The starting design is a 121-residue nanobody against Imm1, an immunity protein from Actinomycetes. In the model, its CDR1 and CDR2 rest mainly against one target helix, while CDR3 reaches across to a second. All structures and binding effects here are computed predictions, not experimental measurements.

Target sequence: MEASYKHGAGVRLLRGDDDIDSFLAELLGAGPDYRSATIYAVDEAAAEDPSHELVIGVDEATALGAVRYAGDDGEWFSKGEKINPDGVRFTYYGTAHEYPADSEVPLDVVRQALRELLANEGKRPECVTWQAAGD

Starting nanobody: QVQLVESGGGVVQPGRSLRLSCAASGFSDSKLIMGWYRQAPGKQRELVARIIVVSGTINYADSVKGRFTISRDNSKNTMYLQMNSLKPEDTAVYYCAALAITSSRKLGLYWGQGTQVTVSS

Computed backbone of the complex, before any changes:
């Protein structure tokens, strides 16, 4: 599974729980310009481009995050329990990206989404409550 | 259960030093980030210093760079904050915090009770 969040940092290879946890700790500590990551569950030996993309947003101070999935079944955002009256934004390479105001989930849900993406070879994680993009 | 206990706070004069300790217990699982936060009266809690456990990367707030040093003793499950050249602006309740995975396999943010640091002439 390949992850990237920062220019010049290269692609991180996530092969199991220890790699996932190390990557999340790094992303959470990377500063205000780097609050998001792009994730692909790819076989390193495969010549094919991935048919899916997972984007995660994280915030250390609140212990919250959000997830976007794009794949064969469409585009999806996480759906949390509360509306954030200030909106939901996560910085990706220094640029703030908007998420639905009700998309925030606990960081543990973001972590479980990564674990399921890896285990199920890029299928949309079932541990997340999803809403369709554009709804 | 997971517990963080701060110690070493007190009242000191400007320019003096204090050393805070944070004893961690019940952490049989992975700690991802450990750090010190502070909250002055009427202000929001702010990051002072943190360690990303896996990489050993350390970050400081600009207001404390060059004066404060964070460190760990992994063998004792203890984190330290050495605070030198203390200023009245450093007056706050200081909190130990950890982002960690527990025995329930959940990632969570855990806080100590806080220790008061007062810098006054």
């Amino acid at each position: 599974m390949e992850a990237s969040y920062k220019h010049g940092a290269g692609v991180r290879l996530l092969r199991g729980d220890d790699d996932i946890d190390s990557f999340l700790a790094e992303l959470l500590g990377a500063g205000p310009d780097y609050r998001s990551a792009t994730i692909y569950a790819v076989d390193e030996a495969a010549a094919e481009d991935p048919s899916h993309e997972l984007v995660i947003g994280v915030d250390e101070a609140t212990a919250l995050g959000a997830v976007r999935y794009a794949g064969d079944d469409g585009e999806w955002f996480s759906k949390g329990e509360k509306i954030n009256p200030d909106g939901v934004r996560f910085t990706y390479y220094g640029t703030a990206h908007e998420y639905p105001a009700d998309s925030e989930v606990p960081l543990d849900v973001v972590r479980q989404a990564l674990r399921e993406l890896l285990a199920n070879e890029g299928k949309r994680p079932e541990c997340v409550t999803w809403q369709a993009a554009g709804d | 259960q997971v517990q963080l206990v701060e110690s070493g706070g007190g009242v000191v004069q400007p320019g003096r030093s204090l050393r805070l300790s944070c004893a961690a217990s019940g952490f049989s699982d992975s700690k991802l980030i450990m750090g010190w936060y502070r909250q002055a009266p009427g202000k929001q809690r702010e990051l002072v210093a943190r360690i990303i456990v896996v990489s050993g990367t350390i970050n400081y707030a600009d207001s404390v760079k060059g004066r404060f040093t964070i460190s760990r003793d992994n063998s004792k499950n203890t984190m330290y904050l050495q605070m030198n050249s203390l200023k009245p602006e450093d007056t706050a309740v200081y909190y130990c915090a950890a982002l960690a995975i527990t025995s329930s396999r959940k990632l969570g943010l855990y806080w100590g009770q806080g220790t008061q640091v007062t810098v006054s002439s």

Residues are numbered sequentially along each chain, without an antibody numbering scheme. Each trial mutates the incumbent, the best design so far, and is compared with it.

## Trial 1: L107->F

Q: Binder L107 lies against target L107, D108 and R111, and its backbone hydrogen-bonds to D108. What does the aromatic mutation L107->F do?

A: It is predicted to be deleterious. The model finds no reliable placement for the variant, perhaps because the rigid ring fits poorly in leucine's space.

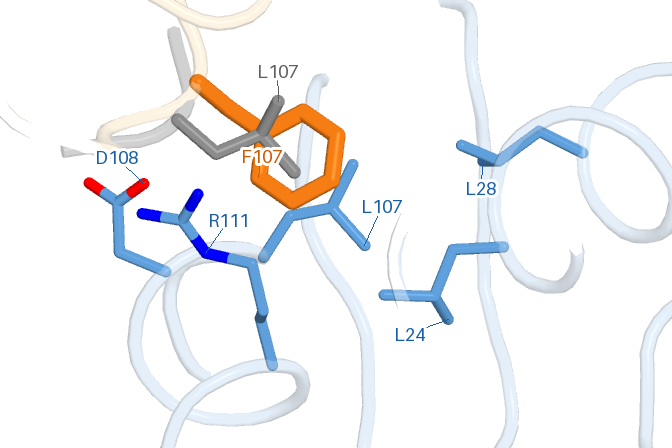
Binder L107->F, with the old side chain gray, the new one orange, and target L24, L28, L107, D108 and R111 blue. Here and below, any dashes link polar atoms that lie close in one sampled model; the text follows the consensus of the predictions, so the two can differ.

## Trial 2: K106->H

Q: Binder K106 rests on target D108. How does K106->H fare?

A: The mutation is predicted to be neutral, so lysine stays. Histidine keeps the contact and adds a hydrogen bond to D108, which may merely offset the loss of lysine's positive charge.

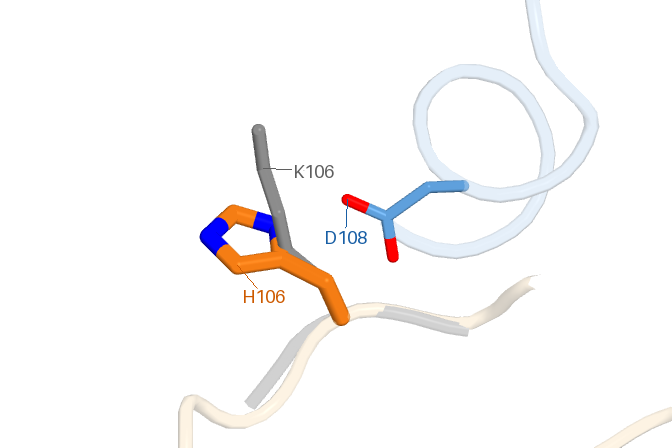
Binder K106->H beside target D108.

## Trial 3: L107->K

Q: Binder L107 touches acidic D108 as well as L107 and R111 on the target. What happens with a positive charge, L107->K?

A: The variant ranks lower and has no dependable pose. The cost of burying a charge near target L107 and R111 may outweigh any attraction to D108.

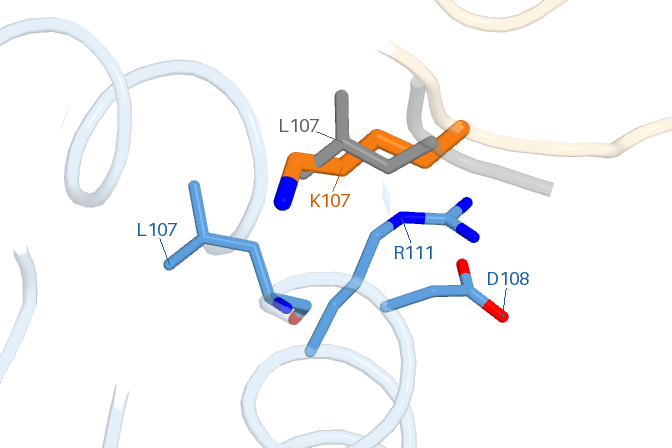
Binder L107->K, overlaid on the earlier design's pose, with target L107, D108 and R111.

## Trial 4: R105->D

Q: Binder R105 forms a salt bridge with target D17, makes a backbone hydrogen bond to target R111 and lies near target R115. What follows from reversing its charge with R105->D?

A: This is computed to be strongly favorable, and the variant becomes the incumbent. D105 keeps the backbone bond and forms salt bridges with R111 and R115. Removing a positive charge from this positive patch probably explains the gain, which comes even though binder Y37 loses its hydrogen bond to target E60 and binder R50 its packing on target G29.

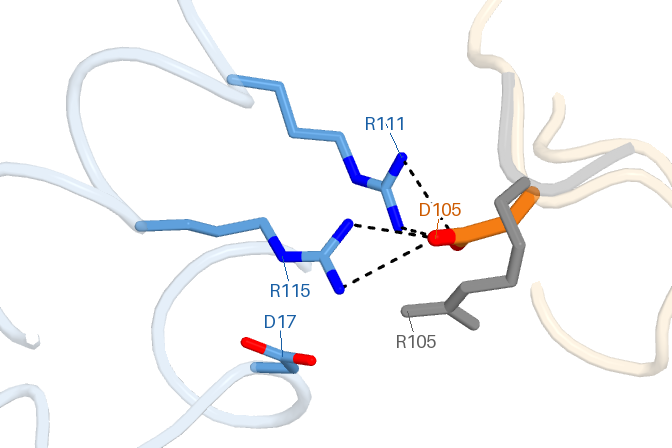
Binder R105->D among target D17, R111 and R115.

## Trial 5: L99->I

Q: In CDR3, binder L99 contacts target L28 and L107. Does moving its branch point, with L99->I, matter?

A: The mutation is predicted to be beneficial and is carried forward. I99 keeps target L28 and exchanges target L107 for E60, while binder R50 regains its packing on target G29. Branching nearer the backbone may suit this surface better.

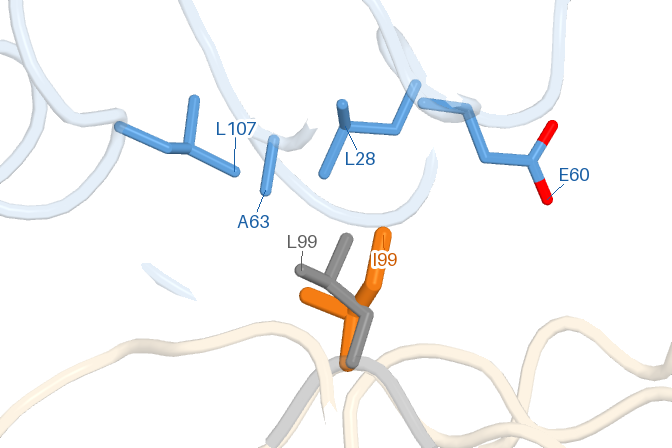
Binder L99->I with target L28, E60, A63 and L107.

## Trial 6: I33->K

Q: In the incumbent's CDR1, I33 sits against target L28 and E60. What comes of I33->K?

A: It is predicted to impair binding severely. K33 forms a salt bridge with E60 and a hydrogen bond to its backbone, but leaves L28, and binder R50 stops packing against E60. The new polar contacts apparently cannot repay the lost packing.

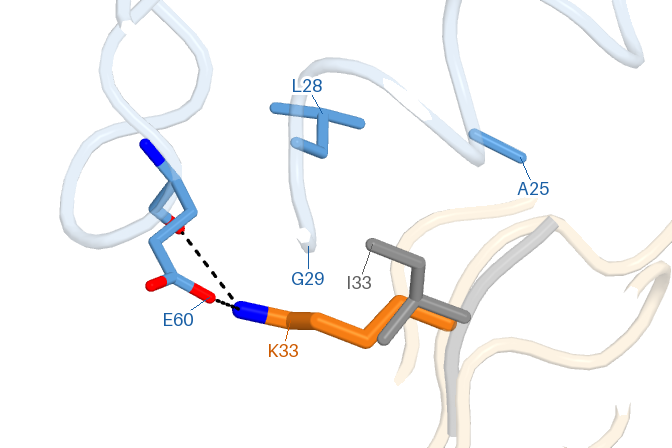
Binder I33->K with target A25, L28, G29 and E60.

## Trial 7: L107->R

Q: Arginine can pair closely with a carboxylate. With binder L107 nestled against target L107, D108 and R111, where does L107->R rank?

A: It ranks far lower, and the model cannot place it with confidence. Together with phenylalanine and lysine, this suggests a site suited to a nonpolar side chain of moderate size.

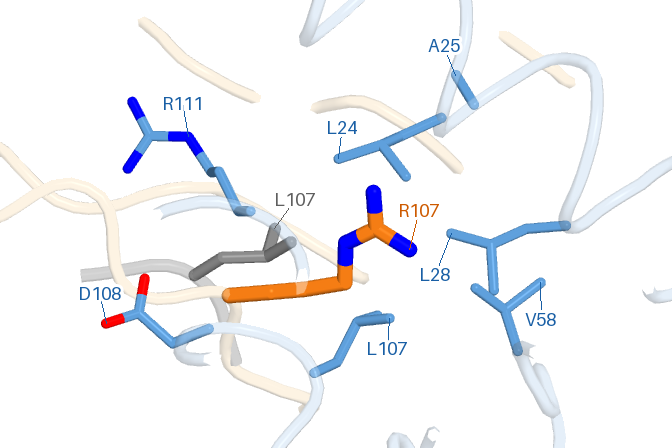
Binder L107->R, overlaid on the earlier design's pose, with target residues including L28, L107, D108 and R111.

## Trial 8: I101->H

Q: Binder I101, in CDR3, touches target D21 and R111. How does the more polar I101->H fare between these charges?

A: The change is computed to be unfavorable. H101 hydrogen-bonds to D21 and still touches R111, but binder D105 loses its backbone bond to R111. Accommodating the ring may disturb the loop.

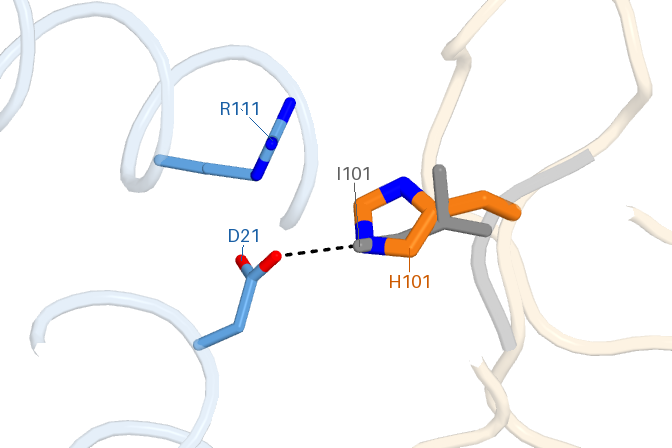
Binder I101->H with target D21 and R111.

## Trial 9: L107->I and L109->V

Q: Binder L107 meets target L107, D108 and R111, while binder L109 now meets target T62 and A63. What do L107->I and L109->V do together?

A: The pair is predicted to be strongly deleterious. I107 retains leucine's contacts, while V109 keeps only A63. Binder I33 loses target E60 and binder V54 loses target S22, though binder Y37 regains its bond to E60. These modest shifts do not readily explain so large a drop, and neither mutation can be blamed alone.

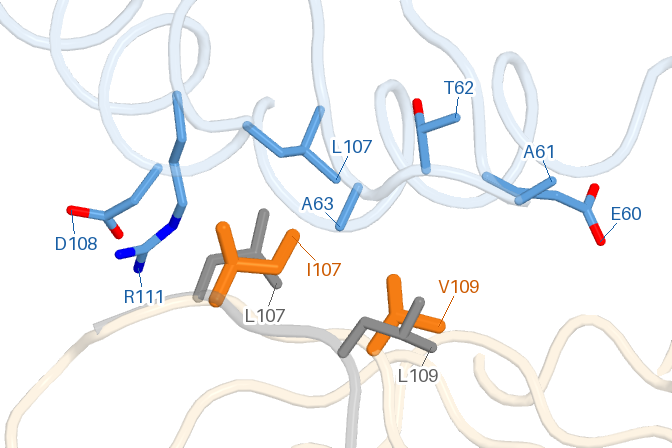
Binder L107->I and L109->V with target E60, A61, T62, A63, L107, D108 and R111.

## Trial 10: R50->Y and L109->M

Q: In CDR2, binder R50 lies against target G29 and E60, hydrogen-bonding to the G29 backbone and forming a salt bridge with E60. Binder L109 touches target T62 and A63. How do R50->Y and L109->M fare?

A: The variant ranks lower. Y50 keeps the G29 interactions but loses E60, as does binder I33, and M109 touches only A63. Weaker engagement of E60 is a plausible cause, though the two effects cannot be separated.

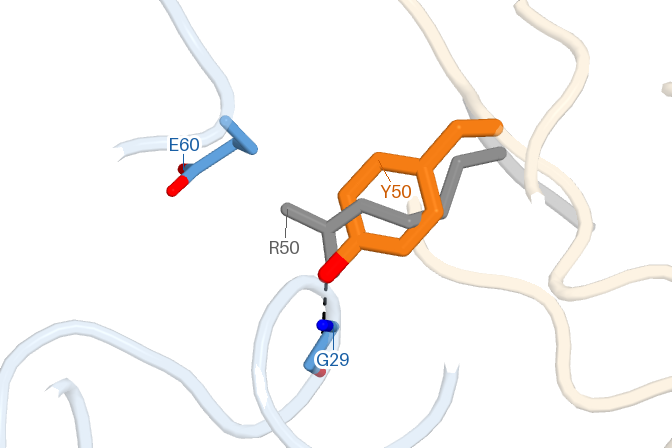
Binder R50->Y with target G29 and E60.

## Trial 11: L32->P

Q: In CDR1, binder L32 leans on target A25. What does constraining the backbone with L32->P do?

A: It is predicted to impair binding. P32 makes no lasting target contact. Binder K31 gains a hydrogen bond to target S22, and binder I33 and V54 reach A25, but binder I33, R50 and I52 lose packing on target E60, G29 and A25, respectively. Proline probably reshapes the loop as well as removing a useful side chain.

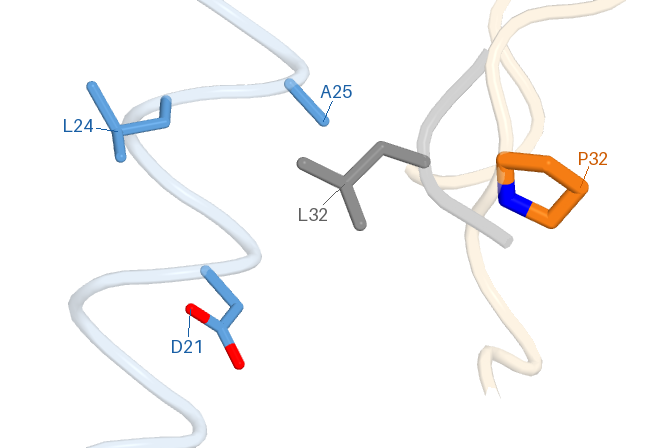
Binder L32->P with target D21, L24 and A25.

## Trial 12: I101->L and D105->N

Q: Binder I101 contacts target D21 and R111, and binder D105 pairs with target R111 and R115. What is the effect of I101->L with D105->N?

A: Together they are predicted to be neutral, and the incumbent stands. L101 touches only R111. N105 loses the salt bridges but keeps the backbone bond and adds a hydrogen bond to R111. Unless the mutations offset each other, this suggests that removing arginine at binder position 105 matters more than supplying a negative charge.

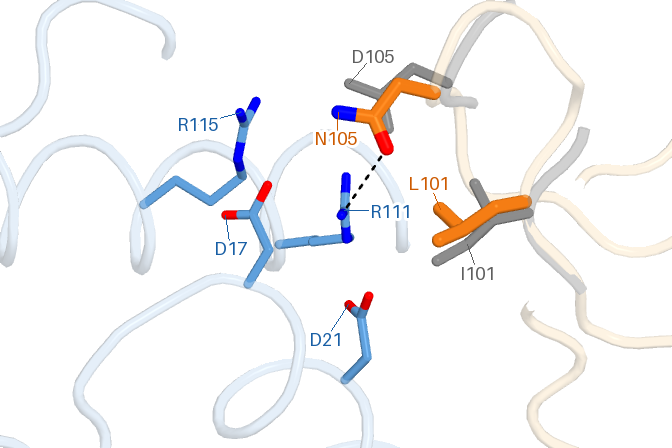
Binder I101->L and D105->N with target D17, D21, R111 and R115.

## Trial 13: V54->P and I101->V

Q: Binder V54, in CDR2, touches target S22, and binder I101 touches target D21 and R111. What comes of V54->P with I101->V?

A: The pair is predicted to improve binding greatly, and both mutations are kept. P54 covers target S22 and A25, while V101 retains only R111. Binder S30 gains a hydrogen bond to target D21, and binder L32 adds contacts with target D21 and L24. Binder R50 loses its packing on target E60, and binder D105 its backbone bond to R111. CDR1 may now sit better on the helix, but neither mutation can take sole credit.

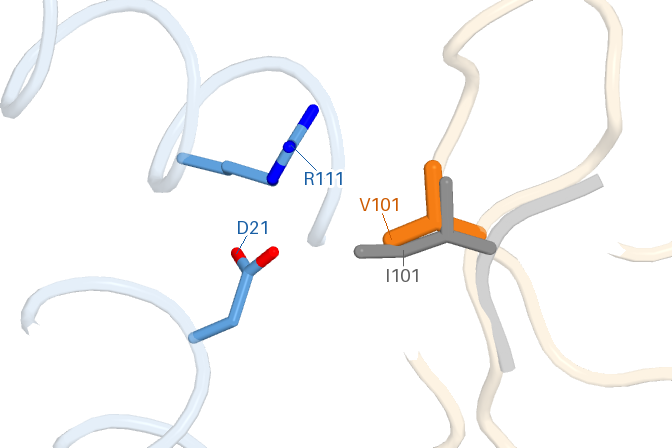
Binder I101->V with target D21 and R111.

## Trial 14: L32->Y and I99->M

Q: Binder L32 now spans target D21, L24 and A25, and binder I99 meets target L28 and E60. How do L32->Y and I99->M fare?

A: The combination is computed to be unfavorable. Both residues keep the old contacts, with Y32 adding target L28 and a hydrogen bond to D21, and M99 adding target A63 and L107. Binder I52 loses target A25. Crowding is possible, but the contacts offer no clear explanation.

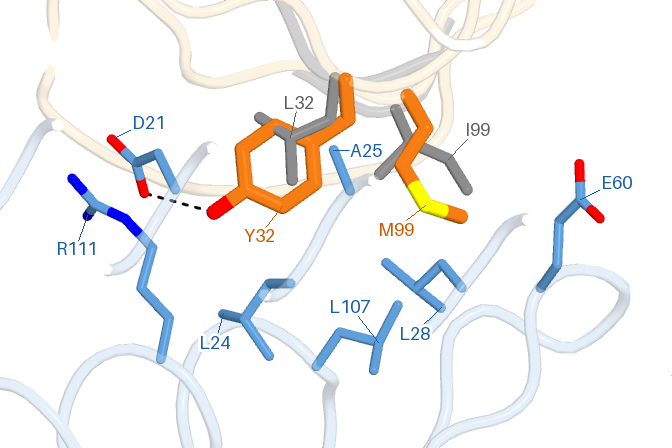
Binder L32->Y and I99->M with target D21, L24, A25, L28, E60, L107 and R111.

## Trial 15: R50->F and I99->D

Q: Binder R50 touches target G29 and forms a salt bridge with target E60, while binder I99 lies on target L28 and E60. What happens with R50->F and I99->D?

A: The variant ranks far lower, and no trustworthy pose emerges. Phenylalanine cannot form the salt bridge, and aspartate would put a negative charge beside nonpolar L28 and acidic E60. Either or both could be responsible.

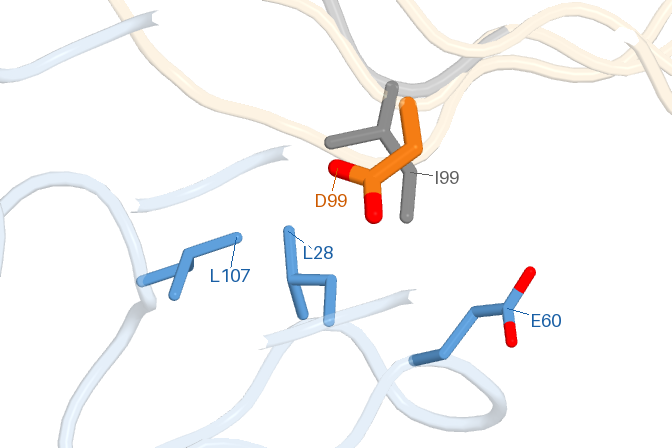
Binder I99->D, overlaid on the earlier design's pose, with target L28, E60 and L107.

## What the predictions favor

The best design of the series comes from trial 13 and carries V54->P, L99->I, I101->V and R105->D. It ranks far higher than the start, and its interface is predicted with confidence.

Final nanobody: QVQLVESGGGVVQPGRSLRLSCAASGFSDSKLIMGWYRQAPGKQRELVARIIVPSGTINYADSVKGRFTISRDNSKNTMYLQMNSLKPEDTAVYYCAAIAVTSSDKLGLYWGQGTQVTVSS

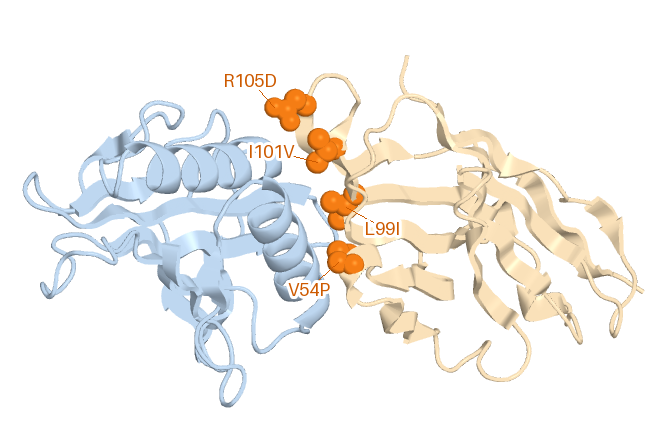
The whole final complex, with the target pale blue, the binder pale orange and the side chains that differ from the start as orange spheres.

The predictions favor compact nonpolar side chains along the target helix from D21 to G29, supplied by binder L32, I33, I52, P54 and I99. Binder S30 adds a hydrogen bond to target D21, and binder R50 supplies a positive partner for target E60. Proline at 54 and valine at 101 are supported only as a pair.

On the other helix, they favor leucine at binder position 107, against target L107, D108 and R111. Binder position 105, facing target R111 and R115, does well with aspartate and appears to tolerate asparagine, while position 106 accepts lysine or histidine.

The predictions argue against arginine at binder position 105, a positive charge or phenylalanine at 107, lysine at 33, proline at 32 and histidine at 101. Replacing binder R50 or L109 also ranks lower, though it is tested only in double mutants. Across this surface, preserving nonpolar fit and avoiding like charges appear to matter more than adding hydrogen bonds.